# Substitutions in a minibinder against a CarD family regulator

The target was a CarD family transcriptional regulator from Pseudomonadota.

Target sequence: MSHEILFSIGDTVVYPTRGVGCVKDIETQDISGHILQVYVIQFDHDQLTIRLPLTRALSSGLRKLSAPDVFHKTLEVLKAPPQVRKIMWSKRAQEFEAKINSGNPLSIAEVLRDLYKIQPNQEQSYSERQIFQSALVRLAREKALVENTTISQATQDIECSLSSKLS

Starting binder sequence: MDIDDLSEEELLELIKKLAKRAKKDGKKTIFVIDNEKRSEEFFKKAEEVLKKYGKDGEVIEIGISPNDYRRVFRKR

Co-folded model of the target and the binder:
């Protein structure tokens, strides 16, 4: 049974745990007469390639770039008040990592919203800063491509949205 | 053909072929394998295949699940 090819060579895609990448090739492999096809997806920002069987594409969460209206909705999330959770930091960090690894822009925006600190406090730890930067990079890279702008500009726009609730 | 239809021996052969291709390409590569169906013994064999055939200066990572890509040998 042949499987539908959902992505073409040259397509920009998002892999949930790695972010934005590009389909560089669709390789055919012959294993004892069994013919398998494998996406070769390159992530230039970390010089990584993922080899992903076609039958694993959807289950892995591989997708095309988000529609532009998704990023309009991310602005609303970024401006909303942070959601405080009364749980151990280790549990909260796991929740944040899961949201980032989901690859969902709205979920990633929630991480930024909840970790953004308008004023100094004890929770501005190294681990909080690392999670925040991971989410910021992930969202900015996709936003830049969706809106046809630079990563620097997308980053600035995100940070401006976060700071806009200071008043 | 679905990857789930492969025997463990066939899957190890696939890993070997992909490792050789990644080595030739010189890129760090992750292979995504659904590990919920595979024993720890299988993954030990897969790691041995990757160590043997993926030696030339690249990190070849085997994915246990979409969220766990750190069970591999790494090169500097």
């Amino acid at each position: 049974m042949s499987h539908e090819i959902l992505f073409s060579i040259g397509d920009t895609v998002v892999y949930p745990t790695r972010g934005v990448g590009c389909v560089k090739d669709i390789e055919t492999q012959d294993i004892s007469g069994h013919i398998l096809q494998v996406y070769v997806i390159q992530f230039d920002h970390d010089q990584l390639t993922i080899r992903l069987p076609l039958t694993r594409a959807l289950s892995s969460g591989l997708r095309k770039l988000s529609a532009p209206d998704v990023f309009h909705k991310t602005l609303e999330v970024l401006k909303a008040p942070p959601q405080v959770r009364k749980i151990m930091w280790s549990k909260r960090a796991q929740e944040f990592e899961a949201k980032i690894n989901s690859g969902n822009p709205l979920s990633i925006a929630e991480v930024l919203r909840d970790l953004y600190k308008i004023q100094p406090n004890q929770e501005q730890s190294y681990s909080e800063r690392q999670i925040f930067q991971s989410a910021l990079v992930r969202l900015a890279r996709e936003k830049a491509l969706v809106e046809n702008t630079t990563i620097s500009q997308a980053t600035q726009d995100i940070e401006c949205s976060l700071s806009s609730k200071l008043s | 053909m679905d990857i789930d239809d492969l025997s463990e021996e066939e899957l190890l052969e696939l890993i070997k072929k992909l490792a050789k291709r990644a080595k030739k390409d010189g890129k760090k590569t992750i292979f995504v394998i659904d590990n919920e169906k595979r024993s720890e013994e299988f993954f030990k064999k897969a790691e041995e295949v990757l160590k043997k055939y993926g030696k030339d200066g690249e990190v070849i990572e085997i994915g246990i699940s979409p969220n766990d890509y750190r069970r591999v040998f790494r090169k500097r």

All structures, and all judgments of whether binding rose, fell or held, were computed rather than measured.

## 1. L6Q and K17R

With L6Q and K17R, the binder was predicted to bind far more loosely than the starting design, which remained the current lead. Binder loop residue L6 had rested against target H34 and L36, while K17 in helix 1 had touched target I31 and hydrogen-bonded to the target D30 backbone. The variant could not be placed reliably on the target, leaving the cause unresolved.

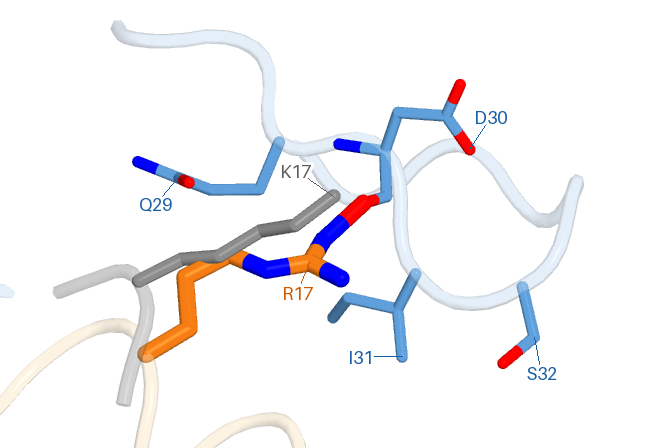
K17R near target Q29, D30, I31 and S32, with the old side chain gray, the new one orange and target residues blue. Each close-up shows one of several predicted models, with close polar atoms joined by dashes; the description keeps to bonds found in a majority of the models.

## 2. K27G and D34F

The binder bearing the loop substitutions K27G and D34F outperformed the current lead in predicted binding, and both were carried forward. Neither new residue made much contact: G27 grazed the target, as K27 had, and F34 only brushed target R56, against which D34 had packed. Elsewhere, binder K28 gained a backbone hydrogen bond with target Q47, and binder D25 met target T49. A flexible glycine may have eased strand pairing, but neither substitution was tested alone.

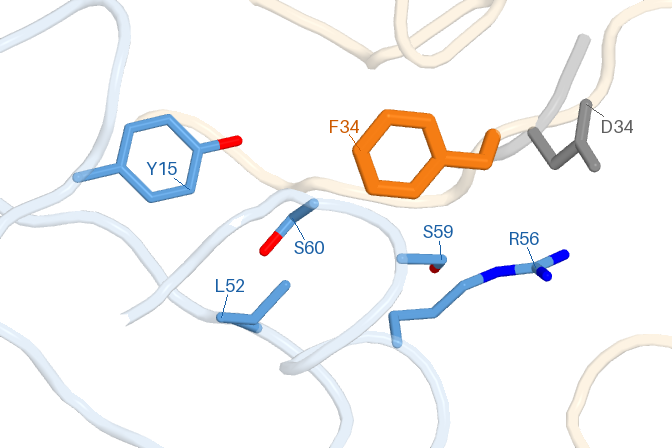
D34F near target R56, S59 and S60.

## 3. I30L and E61Q

Against the current lead, I30L with E61Q gave a tie in predicted binding and was not kept. In binder strand 1, L30 preserved the backbone hydrogen bonds with target T49 and R51, while its packing shifted from target L48 to I50. In strand 2, E61Q removed a salt bridge to target R18, which appeared dispensable in this combination.

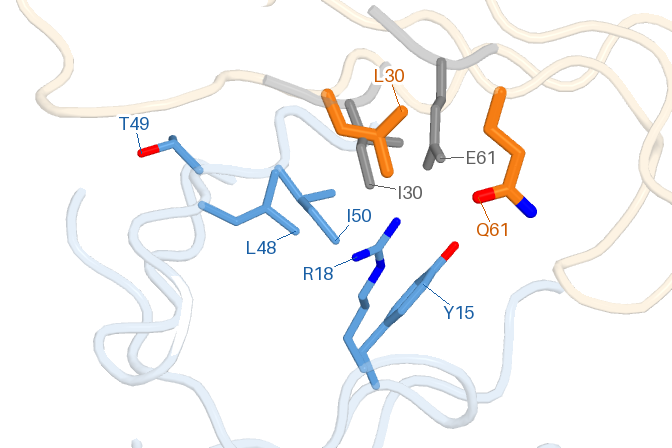
I30L and E61Q near target R18, L48, T49 and I50.

## 4. I3A and A22R

With I3A and A22R, predicted binding was down from the current lead. At binder loop position 3, alanine retained contact with target P53 and added a backbone hydrogen bond to target T55, but no longer reached target R56. In helix 1, binder A22 had grazed target R51, whereas R22 found no stable partner. Either lost packing or a bulky cation near target R51 could have contributed.

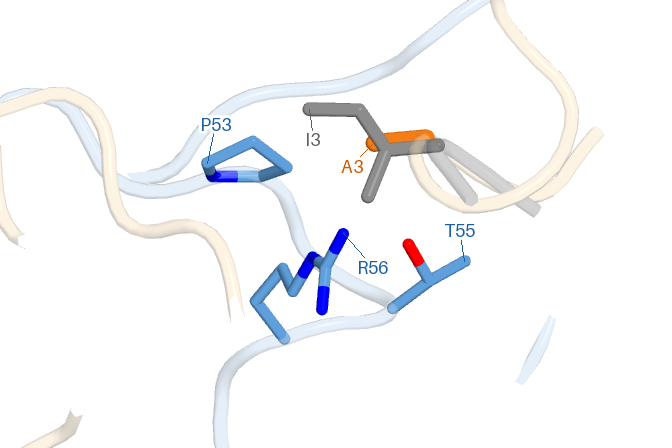
I3A near target P53, T55 and R56.

## 5. K28R

In silico, the K28R variant's affinity was on par with the current lead, and lysine was retained. Both residues at this strand 1 position formed backbone hydrogen bonds with target Q47 and T49, lay against target L48 and placed positive charge near target R18. The exchange left the interface chemistry essentially intact.

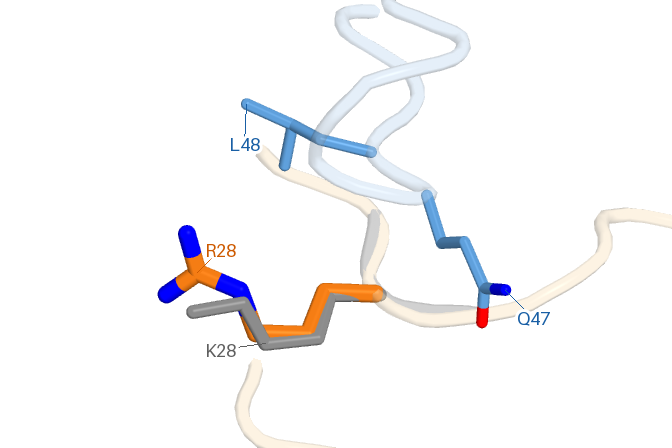
K28R near target Q47 and L48.

## 6. T29R and E61W

Given T29R and E61W, the binder was expected to hold the target more loosely than the current lead. Binder position 29 in strand 1 switched its packing from target R51 to L48, and neighboring binder K28 lost its backbone hydrogen bonds with target Q47 and T49. E61W removed the salt bridge to target R18. Because design 3 had tolerated losing that bridge, disturbed strand pairing seemed the likelier cause.

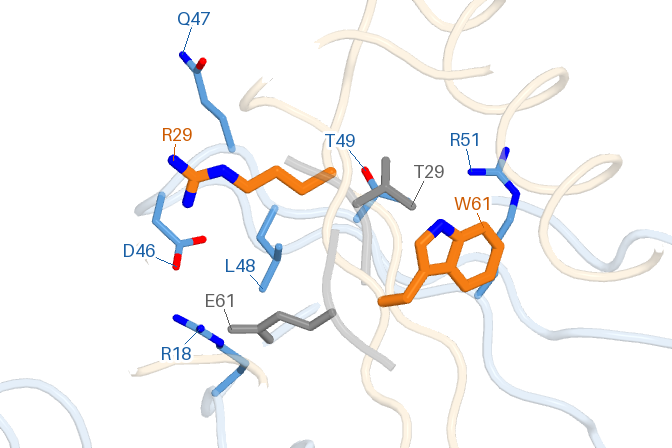
T29R and E61W near target R18, Q47, L48, T49 and R51.

## 7. I3A and F34Q

The binder bearing I3A and F34Q performed like the current lead in the predictions and was not adopted. Binder A3 again touched target P53 without reaching R56. Binder Q34, however, hydrogen-bonded to target R56, which F34 had only brushed, and binder D2 gained a hydrogen bond to target T55. These gains may have offset the smaller side chain, or I3A may have cost little.

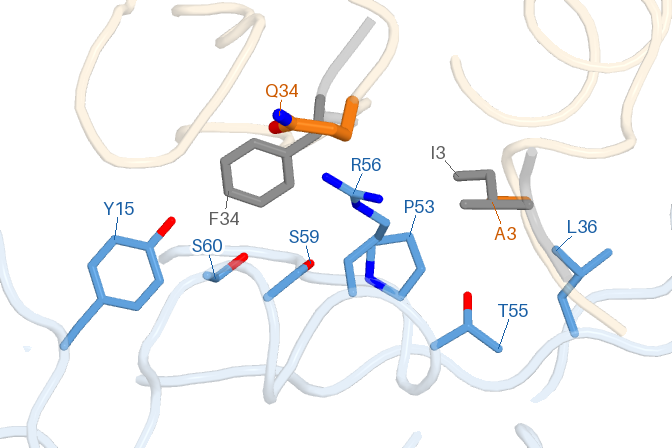
I3A and F34Q near target P53, T55, R56 and S59.

## 8. D4E

Comparing D4E with the current lead produced a tie in computed binding, so aspartate stayed. In this binder loop, glutamate preserved the salt bridge to target R56 and added packing against it. With the negative charge conserved, extra length brought no evident benefit.

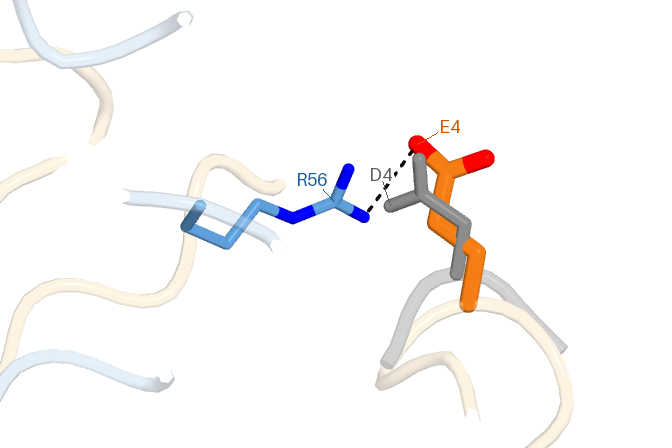
D4E beside target R56.

## 9. E10L and L18E

E10L and L18E, both in helix 1, brought predicted binding down from the current lead. Binder L10 kept contact with target I31 and added target H34. L18E exchanged packing against target Q29 and V38 for a hydrogen bond to Q29 and a salt bridge to target R51, while binder L14 and K17 lost some packing. The new polar bonds may not have repaid the cost of partly burying a carboxylate, although L18E was not isolated.

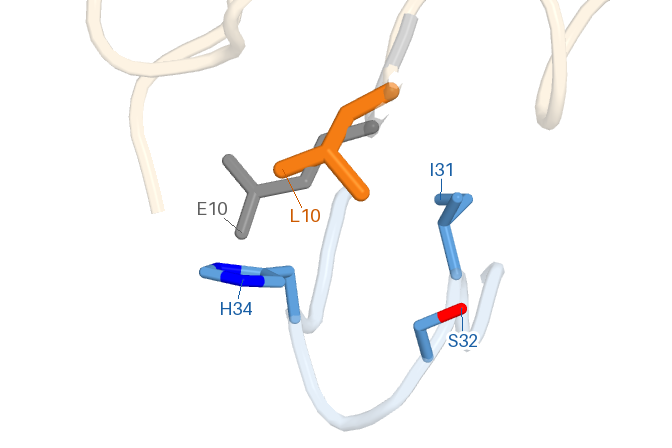
E10L near target I31, S32 and H34.

## 10. D25L and I30M

In silico, affinity with D25L and I30M declined sharply relative to the current lead. Binder loop residue D25 had touched target T49 and formed a salt bridge with target R51; leucine merely grazed that arginine. Binder M30 kept its backbone hydrogen bonds and shifted to target I50, much as the tolerated L30 had. This suggested, without proving, that losing the aspartate did more harm.

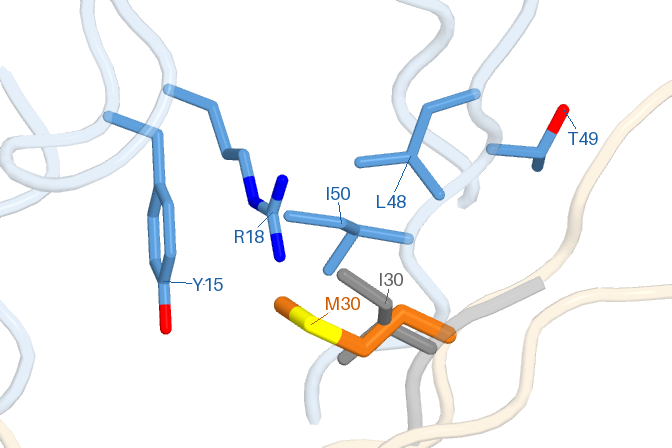
I30M near target L48, T49 and I50.

## 11. D4W and Y69S

With D4W and Y69S, the binder was modelled as binding more loosely than the current lead. Binder W4 lay against target R56 but could not reproduce the salt bridge. In strand 3, binder Y69 had packed against and hydrogen-bonded to target Y15 and T17, whereas the short serine made no lasting contact. Either loss could have explained the decline.

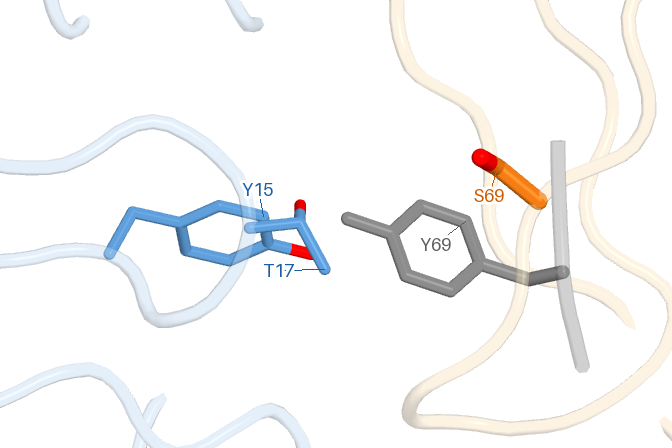
Y69S near target Y15 and T17.

## 12. L14F

The binder bearing L14F outperformed the current lead in predicted binding and replaced it. In helix 1, phenylalanine kept leucine's contacts with target Q29, I31 and L36 and extended to target V38 and P53. The larger ring probably filled this mostly hydrophobic patch more completely, and the gain was attributable to this substitution alone.

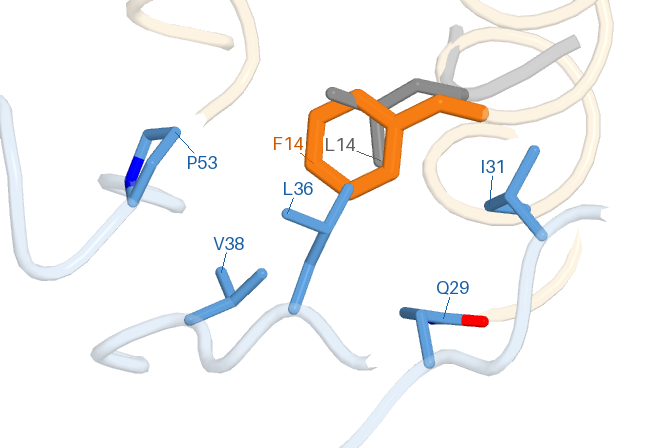
L14F among target Q29, I31, L36, V38 and P53.

## 13. K28N and T29S

For K28N with T29S against the current lead, the predicted advantage went to the variant, and both were carried forward. Binder N28 gave up packing against target L48 but kept the backbone hydrogen bonds with target Q47 and T49, without lysine's positive charge near target R18. Binder S29, like the threonine it replaced, made only glancing contact. Reduced repulsion was a plausible explanation, though the substitutions were not separated.

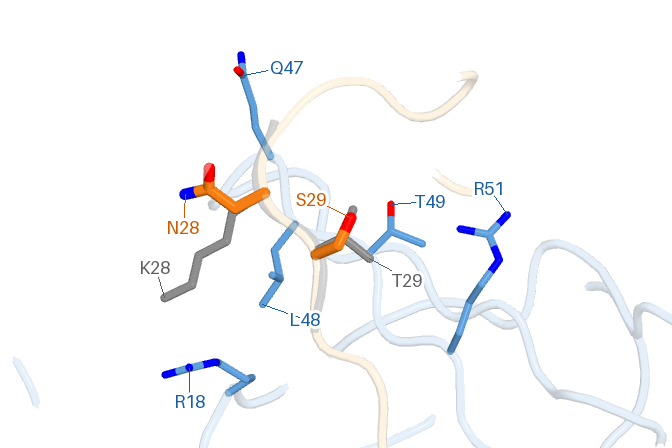
K28N and T29S near target R18, Q47, L48 and T49.

## 14. R21K and F34R

With R21K and F34R, predicted binding fell far below that of the current lead. In helix 1, binder K21 still touched target E27 but lacked arginine's salt bridge to it and hydrogen bond to the target T28 backbone. Binder F34 had by now settled against target R56, S59 and S60; R34 reached only R56, bringing like charges together. Both changes plausibly contributed.

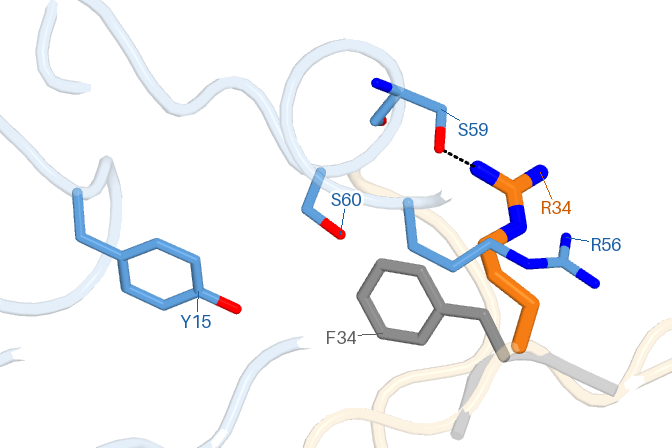
F34R near target R56, S59 and S60.

## 15. R21L and F34W

In silico, the affinity of the R21L and F34W variant declined relative to the current lead. Binder L21 lost the polar bonds to target E27 and T28 and only skimmed the surface. Binder W34 kept packing against target R56 and S59, but lost target S60 and the backbone hydrogen bond to R56. The drop was smaller than in design 14, perhaps because tryptophan added no repelling charge.

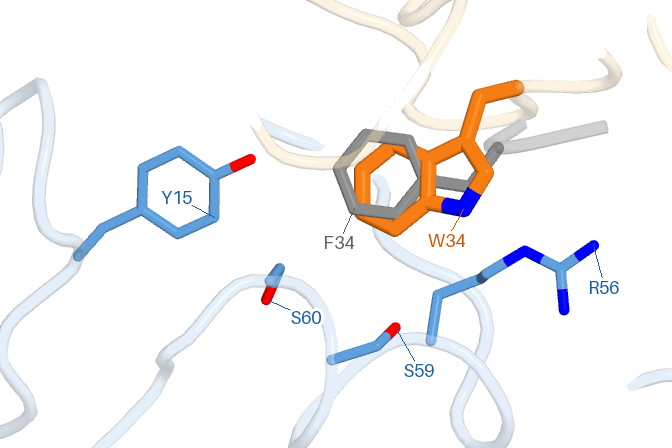
F34W near target R56, S59 and S60.

## 16. A22I

With A22I, the binder was predicted to bind far more loosely than the current lead. Both side chains only grazed target R51, so direct contacts did not explain the loss. However, binder D25 lost contact with target T49, and binder N28 lost its backbone hydrogen bond with target Q47. The branched side chain may have crowded the junction of helix 1 and strand 1, consistent with the decline in the design containing A22R.

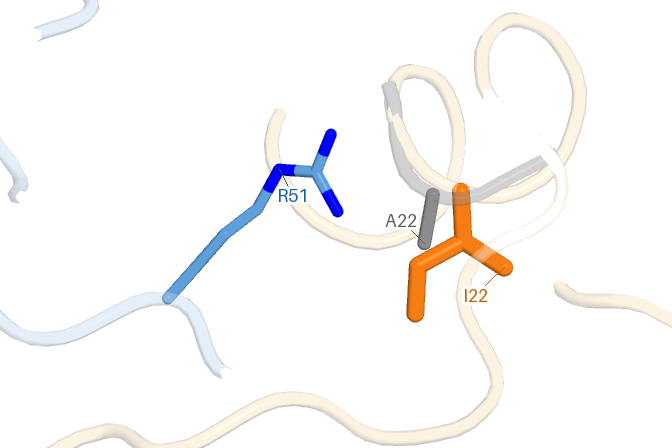
A22I beside target R51.

## What the predictions favored

Design 13 was the best overall, carrying L14F, K27G, K28N, T29S and D34F. Its predicted binding was far better than the starting binder's, and its interface was modelled confidently.

Final binder sequence: MDIDDLSEEELLEFIKKLAKRAKKDGGNSIFVIFNEKRSEEFFKKAEEVLKKYGKDGEVIEIGISPNDYRRVFRKR

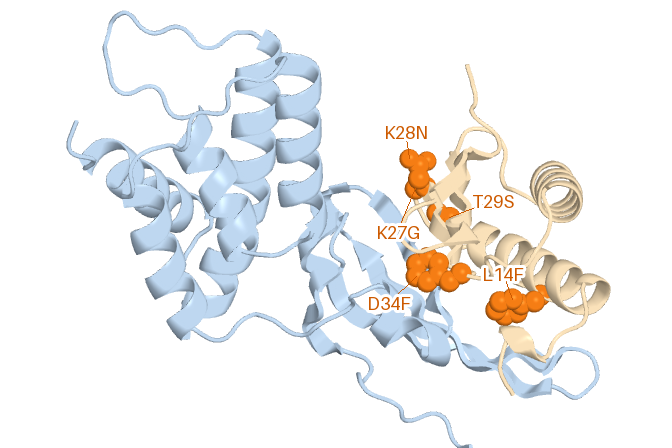
The final complex, with the target pale blue, the binder pale orange and side chains that differ from the start as orange spheres.

The predictions favored a binder strand whose positions 28, 30 and 32 paired through the backbone with target Q47, T49 and R51. Beside it, helix 1 covered the target's I31, L36 and V38 patch, best with phenylalanine at binder position 14 and leucine at 18. Binder G27, neutral N28, small S29 and aromatic F34 were favored as members of paired substitutions.

Around this core, the favored designs kept complementary charges: binder R21 against target E27, binder D25 against target R51, and an acidic binder residue 4 against target R56. They also kept binder Y69 against target Y15, although these preferences rested mostly on paired substitutions. The predictions argued against bulk at binder position 22, charge at 18, positive charge at 34, and changes that disturbed the strand pairing.